Mutating a nanobody against 3-isopropylmalate dehydratase

The target is 3-isopropylmalate dehydratase from Priestia, possibly a single domain of it: MSGAISIISIIPYTYVERKIKRTQKVTIQHSKDMCLYTDNIQTENDCFHINSIFDISYKCVSKESGFLYLHTNQGMFAYTIHTDPAAFIAAYKDIKKKG

The starting nanobody, numbered sequentially along the chain rather than by an antibody scheme: QVQLVESGGGPVEAGGSLRLSCAASGRTSSIGFMAWFRQAPGKEREFLSVLRWDGGKTSIADSVKGRFTMSRDPAKITVYLQMNGLKPEDTAVYYCAALSEPEGGGRLGVSQFDDWGQGTQVTVSS

Folding the sequences together gives this model.
Amino acid sequence: MSGAISIISIIPYTYVERKIKRTQKVTIQHSKDMCLYTDNIQTENDCFHINSIFDISYKCVSKESGFLYLHTNQGMFAYTIHTDPAAFIAAYKDIKKKG
Amino acid sequence: QVQLVESGGGPVEAGGSLRLSCAASGRTSSIGFMAWFRQAPGKEREFLSVLRWDGGKTSIADSVKGRFTMSRDPAKITVYLQMNGLKPEDTAVYYCAALSEPEGGGRLGVSQFDDWGQGTQVTVSS
Repeated sequence: MSGAISIISIIPYTYVERKIKRTQKVTIQHSKDMCLYTDNIQTENDCFHINSIFDISYKCVSKESGFLYLHTNQGMFAYTIHTDPAAFIAAYKDIKKKG
Repeated sequence: QVQLVESGGGPVEAGGSLRLSCAASGRTSSIGFMAWFRQAPGKEREFLSVLRWDGGKTSIADSVKGRFTMSRDPAKITVYLQMNGLKPEDTAVYYCAALSEPEGGGRLGVSQFDDWGQGTQVTVSS
């Protein structure tokens, strides 16, 4: 087996940054990737070892969007997603079964 | 707006147990999450546990795992924190908080919770 680290699954998420520019409220939307590896999940700001994650679940908010929840030993994390998370969640569950 | 009232705090001897309650009222149909935090004198507010209202799943901080358990009564719109094996370092004001919808993009931290109770004092004597 290769020693290289490969992305097992990937799902984009968004968040909104609100700034004040010239006394006006400006909204900036960011798109980032959540990457699943064999032993961790990485986001822009966090790295979660697989063993620190209790569960991953999804709540649909609209036909086009929802929240992906990571239930961890550091609390709950919520990520806004606009794509179907089923493949990402299935990949996570496969890793948990083999671990 | 959700109003939160904590109860069940008080003095307790080390090794003892307490059960905290937090009853919610007002626009309770909007509640997505309820959580317990605590704040010891001179320290920042510390995450203890959070419950997703839909389905009742919980997360709990490692520092209290095995000793503290969060639960709910959906008919009363109330959450509980069962605290066993209490230690002097558990002395703090315990707060209940509620959140309707997360901002996304990361952790459900103190700044995201919309509504907070006034807190209930827990004092653990040695």

All structures and outcomes here are computed, and none has been confirmed by experiment.

1. Q: What does S100→E/R107→P do to the binder's CDR3? S100 has no steady target contact, while R107 hydrogen-bonds to the backbone of target Q74 and packs against F77. A: The mutant scores far below the starting design and has no reliable docked position. Proline may distort the loop, though the new glutamate could also contribute.

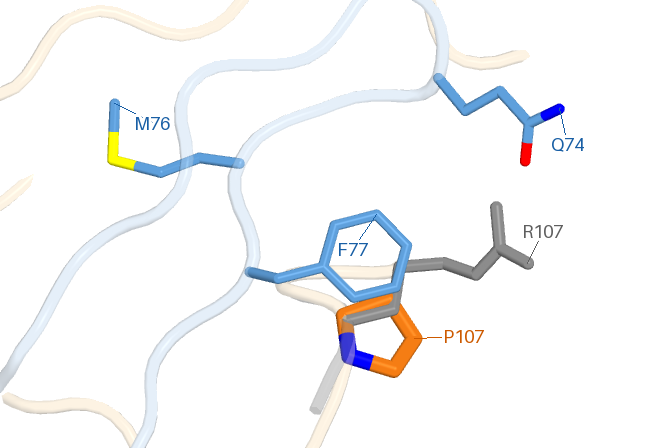
R107→P near target Q74, M76 and F77, with the old side chain gray, the new one orange and target residues blue. Each close-up shows one of several predicted models, with close polar atoms joined by dashes; some don't hold up in repeat predictions, and the text doesn't count them.

2. Q: What about R107→H/F113→Y, pairing the same arginine with a CDR3 residue lacking steady target contact? A: Predicted binding is stronger, making this the incumbent. H107 keeps both contacts, and Y113 adds none. Elsewhere, binder R52 gains a hydrogen bond to the backbone of target Y58 and packing shifts, so the benefit may be indirect.

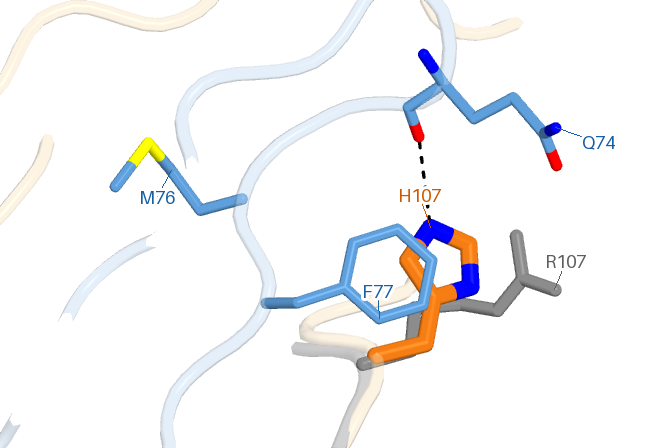
R107→H near target Q74, M76 and F77.

3. Q: How does G105→T/G106→R fare in CDR3? G105 grazes target A78, and G106 forms a backbone-to-backbone hydrogen bond with it. A: It ranks far lower, and its placement is uncertain. Glycine allows close approach and unusual backbone angles, which this pairing with a target strand may need.

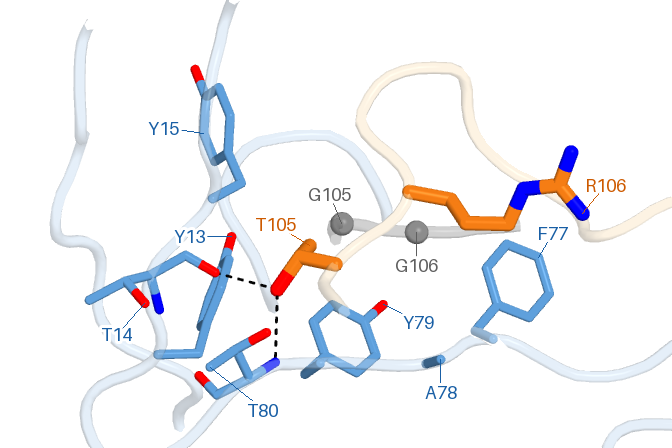
G105→T/G106→R near target F77, A78, Y79 and T80.

4. Q: What comes of F33→Y/V50→I? F33 in CDR1 rests against target Y69 and M76, and V50 in CDR2 against G75 and M76. A: Predicted binding is much weaker, with no dependable model of the complex. Both mutations are conservative, but each adds bulk where the fit around M76 may already be snug.

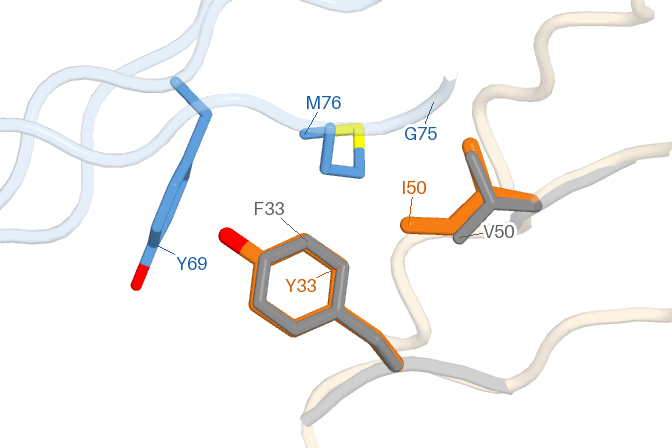
F33→Y/V50→I overlaid near target Y69, G75 and M76.

5. Q: Where does G32→A/T58→P rank? G32 in CDR1 has no steady target contact, and T58 in CDR2 brushes target F54 and H71. A: Higher, so it becomes the incumbent. A32 stays off the target and P58 only brushes F54, but binder K57 gains backbone hydrogen bonds to target D55 and H71. The mutations may favor a loop shape that makes these bonds.

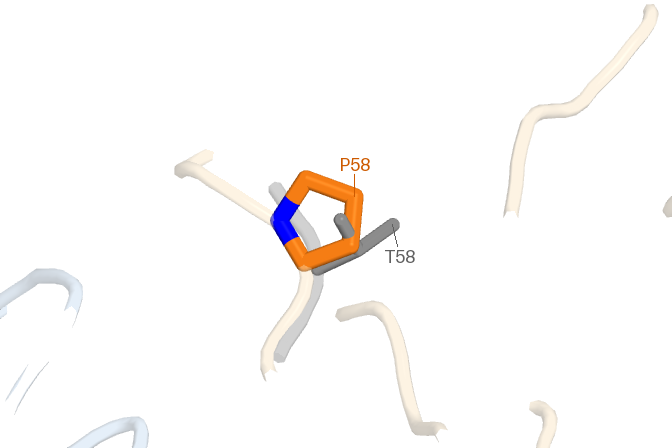
T58→P, with no target residue close enough to draw.

6. Q: What follows from G56→R/E101→L? G56 in CDR2 lightly touches target D55 and H71, and E101 in CDR3 lightly touches F67. A: The mutant scores far below the incumbent and cannot be placed confidently. Such light contacts explain little, though arginine might disturb the CDR2 turn.

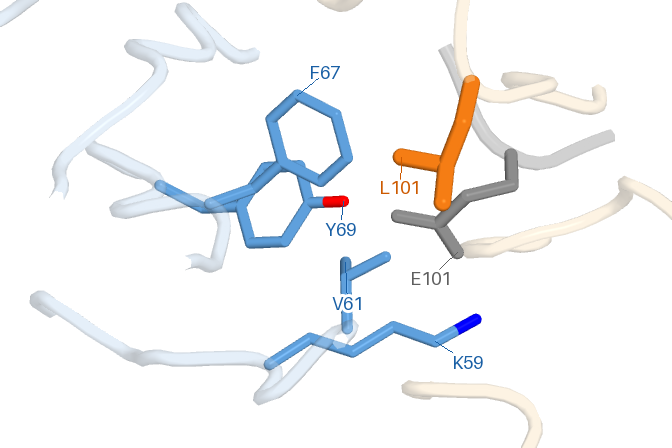
E101→L near target K59, V61, F67 and Y69.

7. Q: How does S59→N/G106→Y compare? S59 in CDR2 nestles against target F54, H71 and T72 and hydrogen-bonds to the T72 backbone, while G106 pairs with A78. A: It ranks far lower, without a trustworthy binding position. Both sites may be too tight for larger residues.

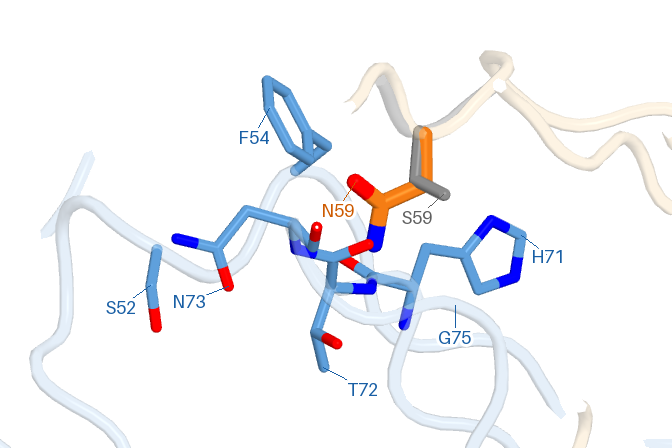
S59→N overlaid near target F54, H71 and T72.

8. Q: What is the effect of D54→Y/G105→R? D54 in CDR2 has no steady target contact, and G105 now shares a backbone hydrogen bond with target A78. A: The mutant scores about level with the incumbent, which stays. Y54 makes no steady contact, and R105 keeps the backbone bond but lies near the like-charged target R18. A new backbone hydrogen bond from binder G104 to target T80 may offset that repulsion.

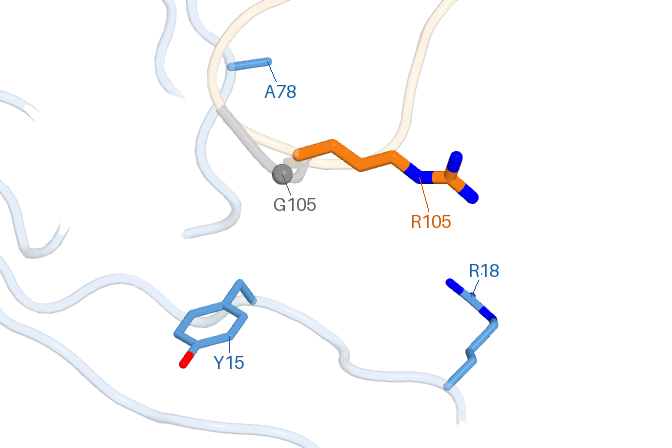
G105→R near target Y15, R18 and A78.

9. Q: What happens with S59→Y/E101→I, replacing the serine beside target F54, H71 and T72 and the glutamate grazing F67? A: Predicted binding is much weaker, and no convincing complex forms. A ring may not fit the serine's niche, although losing E101 could also matter.

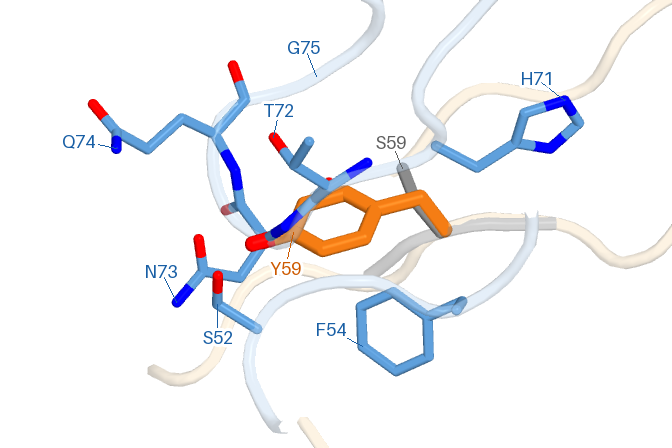
S59→Y overlaid near target F54, H71 and T72.

10. Q: And G56→S/G105→S, changing the glycine that brushes target D55 and H71 and the one bonded to A78? A: This mutant ranks lower. S56 also brushes target S57, while S105 trades the A78 bond for hydrogen bonds to the T14 and T80 backbones and packing on Y79. The new contacts may not repay the lost pairing, or position 56 may prefer glycine.

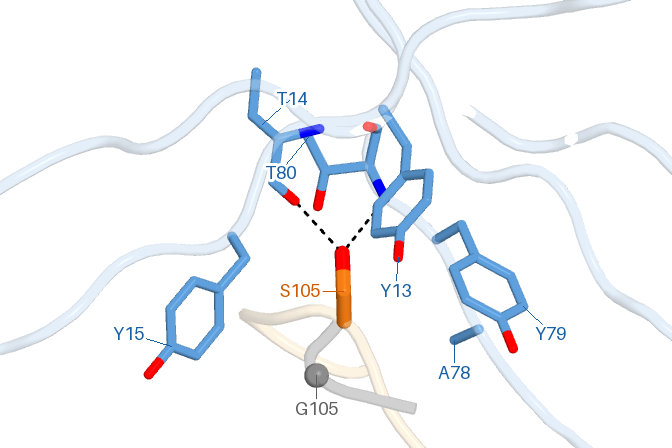
G105→S near target T14, A78, Y79 and T80.

11. Q: What does G106→D/H107→G do? G106 pairs with target A78, and H107 bonds to the Q74 backbone and lies against F77. A: It scores far below the incumbent. The binder docks differently, with D106 against F77 and G107 making no steady contact. Losing both hydrogen bonds probably unseats CDR3.

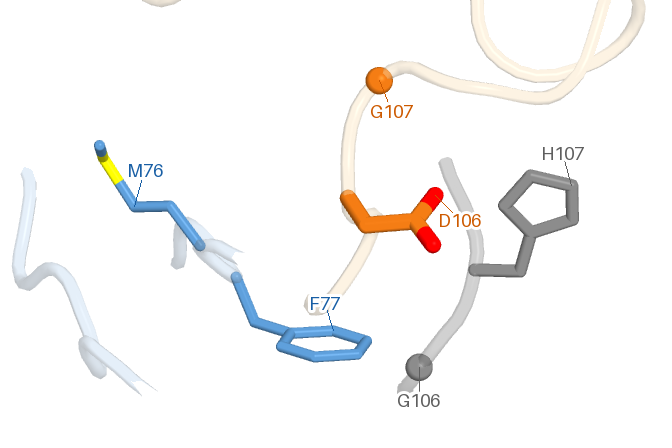
G106→D/H107→G overlaid near target M76 and F77.

12. Q: Where does S59→F/G106→D land, given that the old residues bond to the backbones of target T72 and A78, respectively? A: It ranks far lower, with its docking unresolved. Phenylalanine lacks serine's hydroxyl and is much bulkier, while aspartate may hinder the backbone pairing.

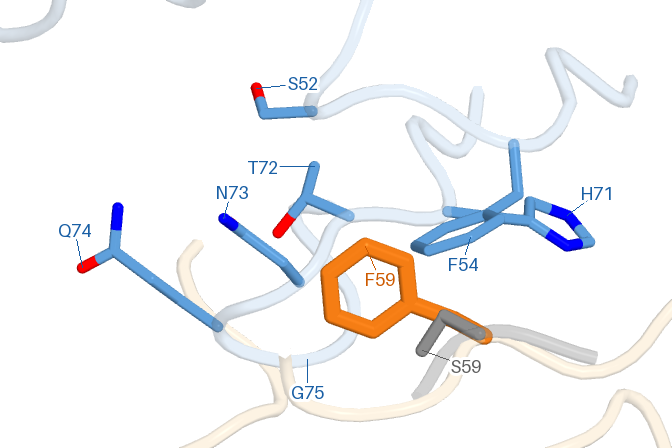
S59→F overlaid near target F54, H71 and T72.

13. Q: How does V50→S/R52→F fare in CDR2? V50 contacts target G75 and M76, while R52 hydrogen-bonds to S57 and the Y58 backbone and leans on Y69. A: Predicted binding is much weaker, and the binder's position is unsettled. Phenylalanine cannot supply arginine's hydrogen bonds, and serine probably fills the space by M76 less well than valine.

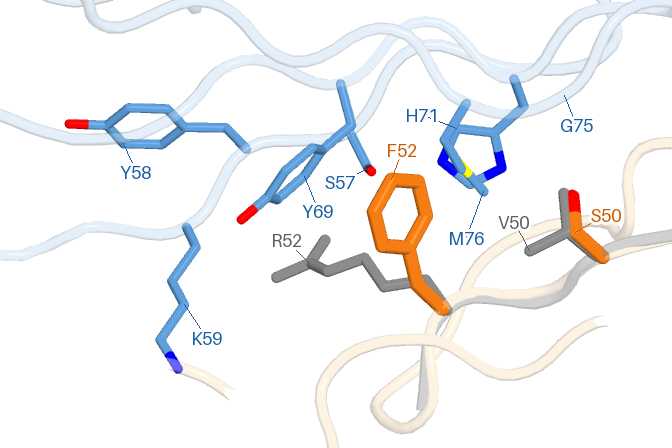
V50→S/R52→F overlaid near target S57, Y58, Y69, G75 and M76.

14. Q: What results from D54→N/G55→S in CDR2? D54 has no steady contact, and G55 skims target S57 and H71. A: The mutant scores far below the incumbent. Neither new residue holds a contact, binder R52 loses its S57 bond and Y69 packing, and binder V50 leaves target G75. Since a mutant with tyrosine at 54 holds level, losing G55 is the likelier cause, perhaps by reshaping the turn.

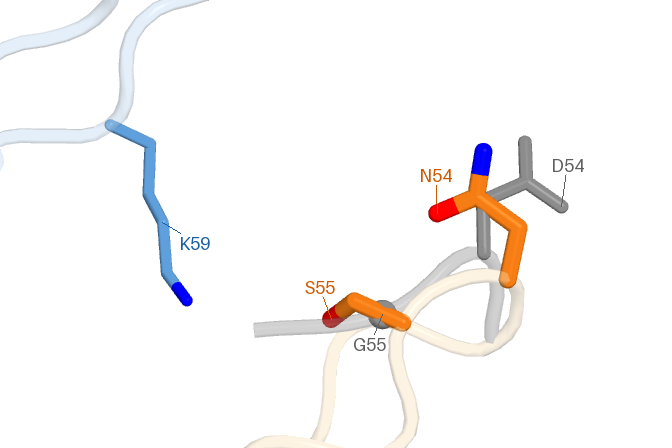
D54→N/G55→S overlaid near target K59.

15. Q: What about V50→Y/L108→Q? V50 touches target G75 and M76, while L108 in CDR3 pairs with the M76 backbone and packs against M76 and A78. A: It ranks far lower and yields no reliable complex. Tyrosine may crowd this nonpolar patch, and glutamine probably suits it less than leucine.

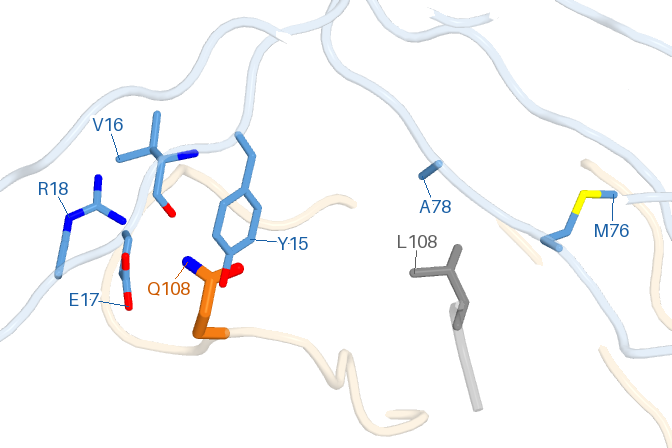
L108→Q overlaid near target M76 and A78.

16. Q: How does P58→M/L99→I compare? P58 just reaches target F54, and L99 in CDR3 has no steady target contact. A: Predicted binding is stronger, and this mutant becomes the incumbent. M58 still only grazes F54 and I99 stays off the target, so the contacts do not explain the gain.

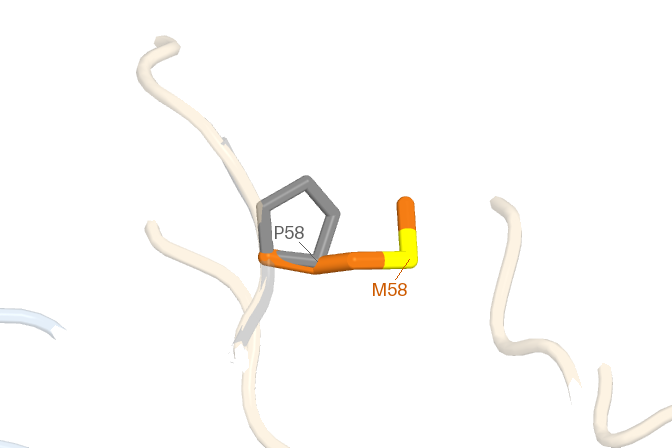
P58→M, with no target residue close enough to draw.

The best design carries G32→A/T58→M/L99→I/R107→H/F113→Y and ranks far above the start, with a confidently predicted interface: QVQLVESGGGPVEAGGSLRLSCAASGRTSSIAFMAWFRQAPGKEREFLSVLRWDGGKMSIADSVKGRFTMSRDPAKITVYLQMNGLKPEDTAVYYCAAISEPEGGGHLGVSQYDDWGQGTQVTVSS

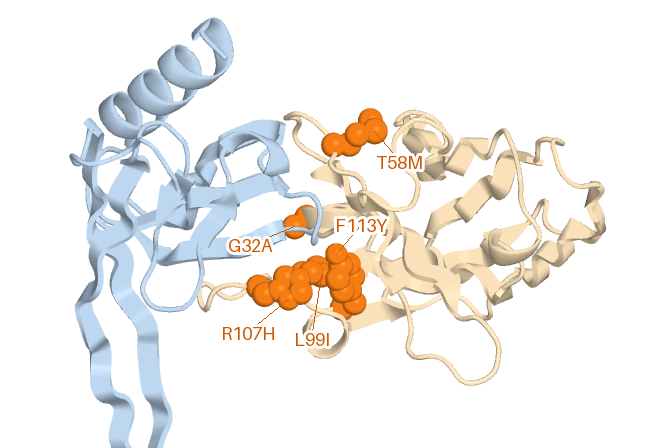
The final complex, with the target pale blue, the binder pale orange and side chains that differ from the start as orange spheres.

The predictions favor a binder whose CDR3 pairs with the target's M76–A78 backbone, using glycines at 105 and 106 and leucine at 108, while H107 bonds to Q74 and covers F77. Nonpolar binder residues F33, V50 and L108 surround target M76, and framework F47 and D62 meet the target's N73–G75 loop. In CDR2, they favor arginine at 52 for hydrogen bonds to target S57 and Y58, a small serine at 59 beside T72, and the K57 backbone bonded to D55 and H71. Binder D54 also forms a salt bridge with target K59 in the final model.

Mutants rank lower when they enlarge binder positions 33, 59 or 106, or replace V50, R52, G55, G56, E101 or L108, so these changes are best avoided, although paired mutations leave individual blame uncertain. The predicted gains come from keeping the central contacts while varying position 107 and residues that touch the target little or not at all.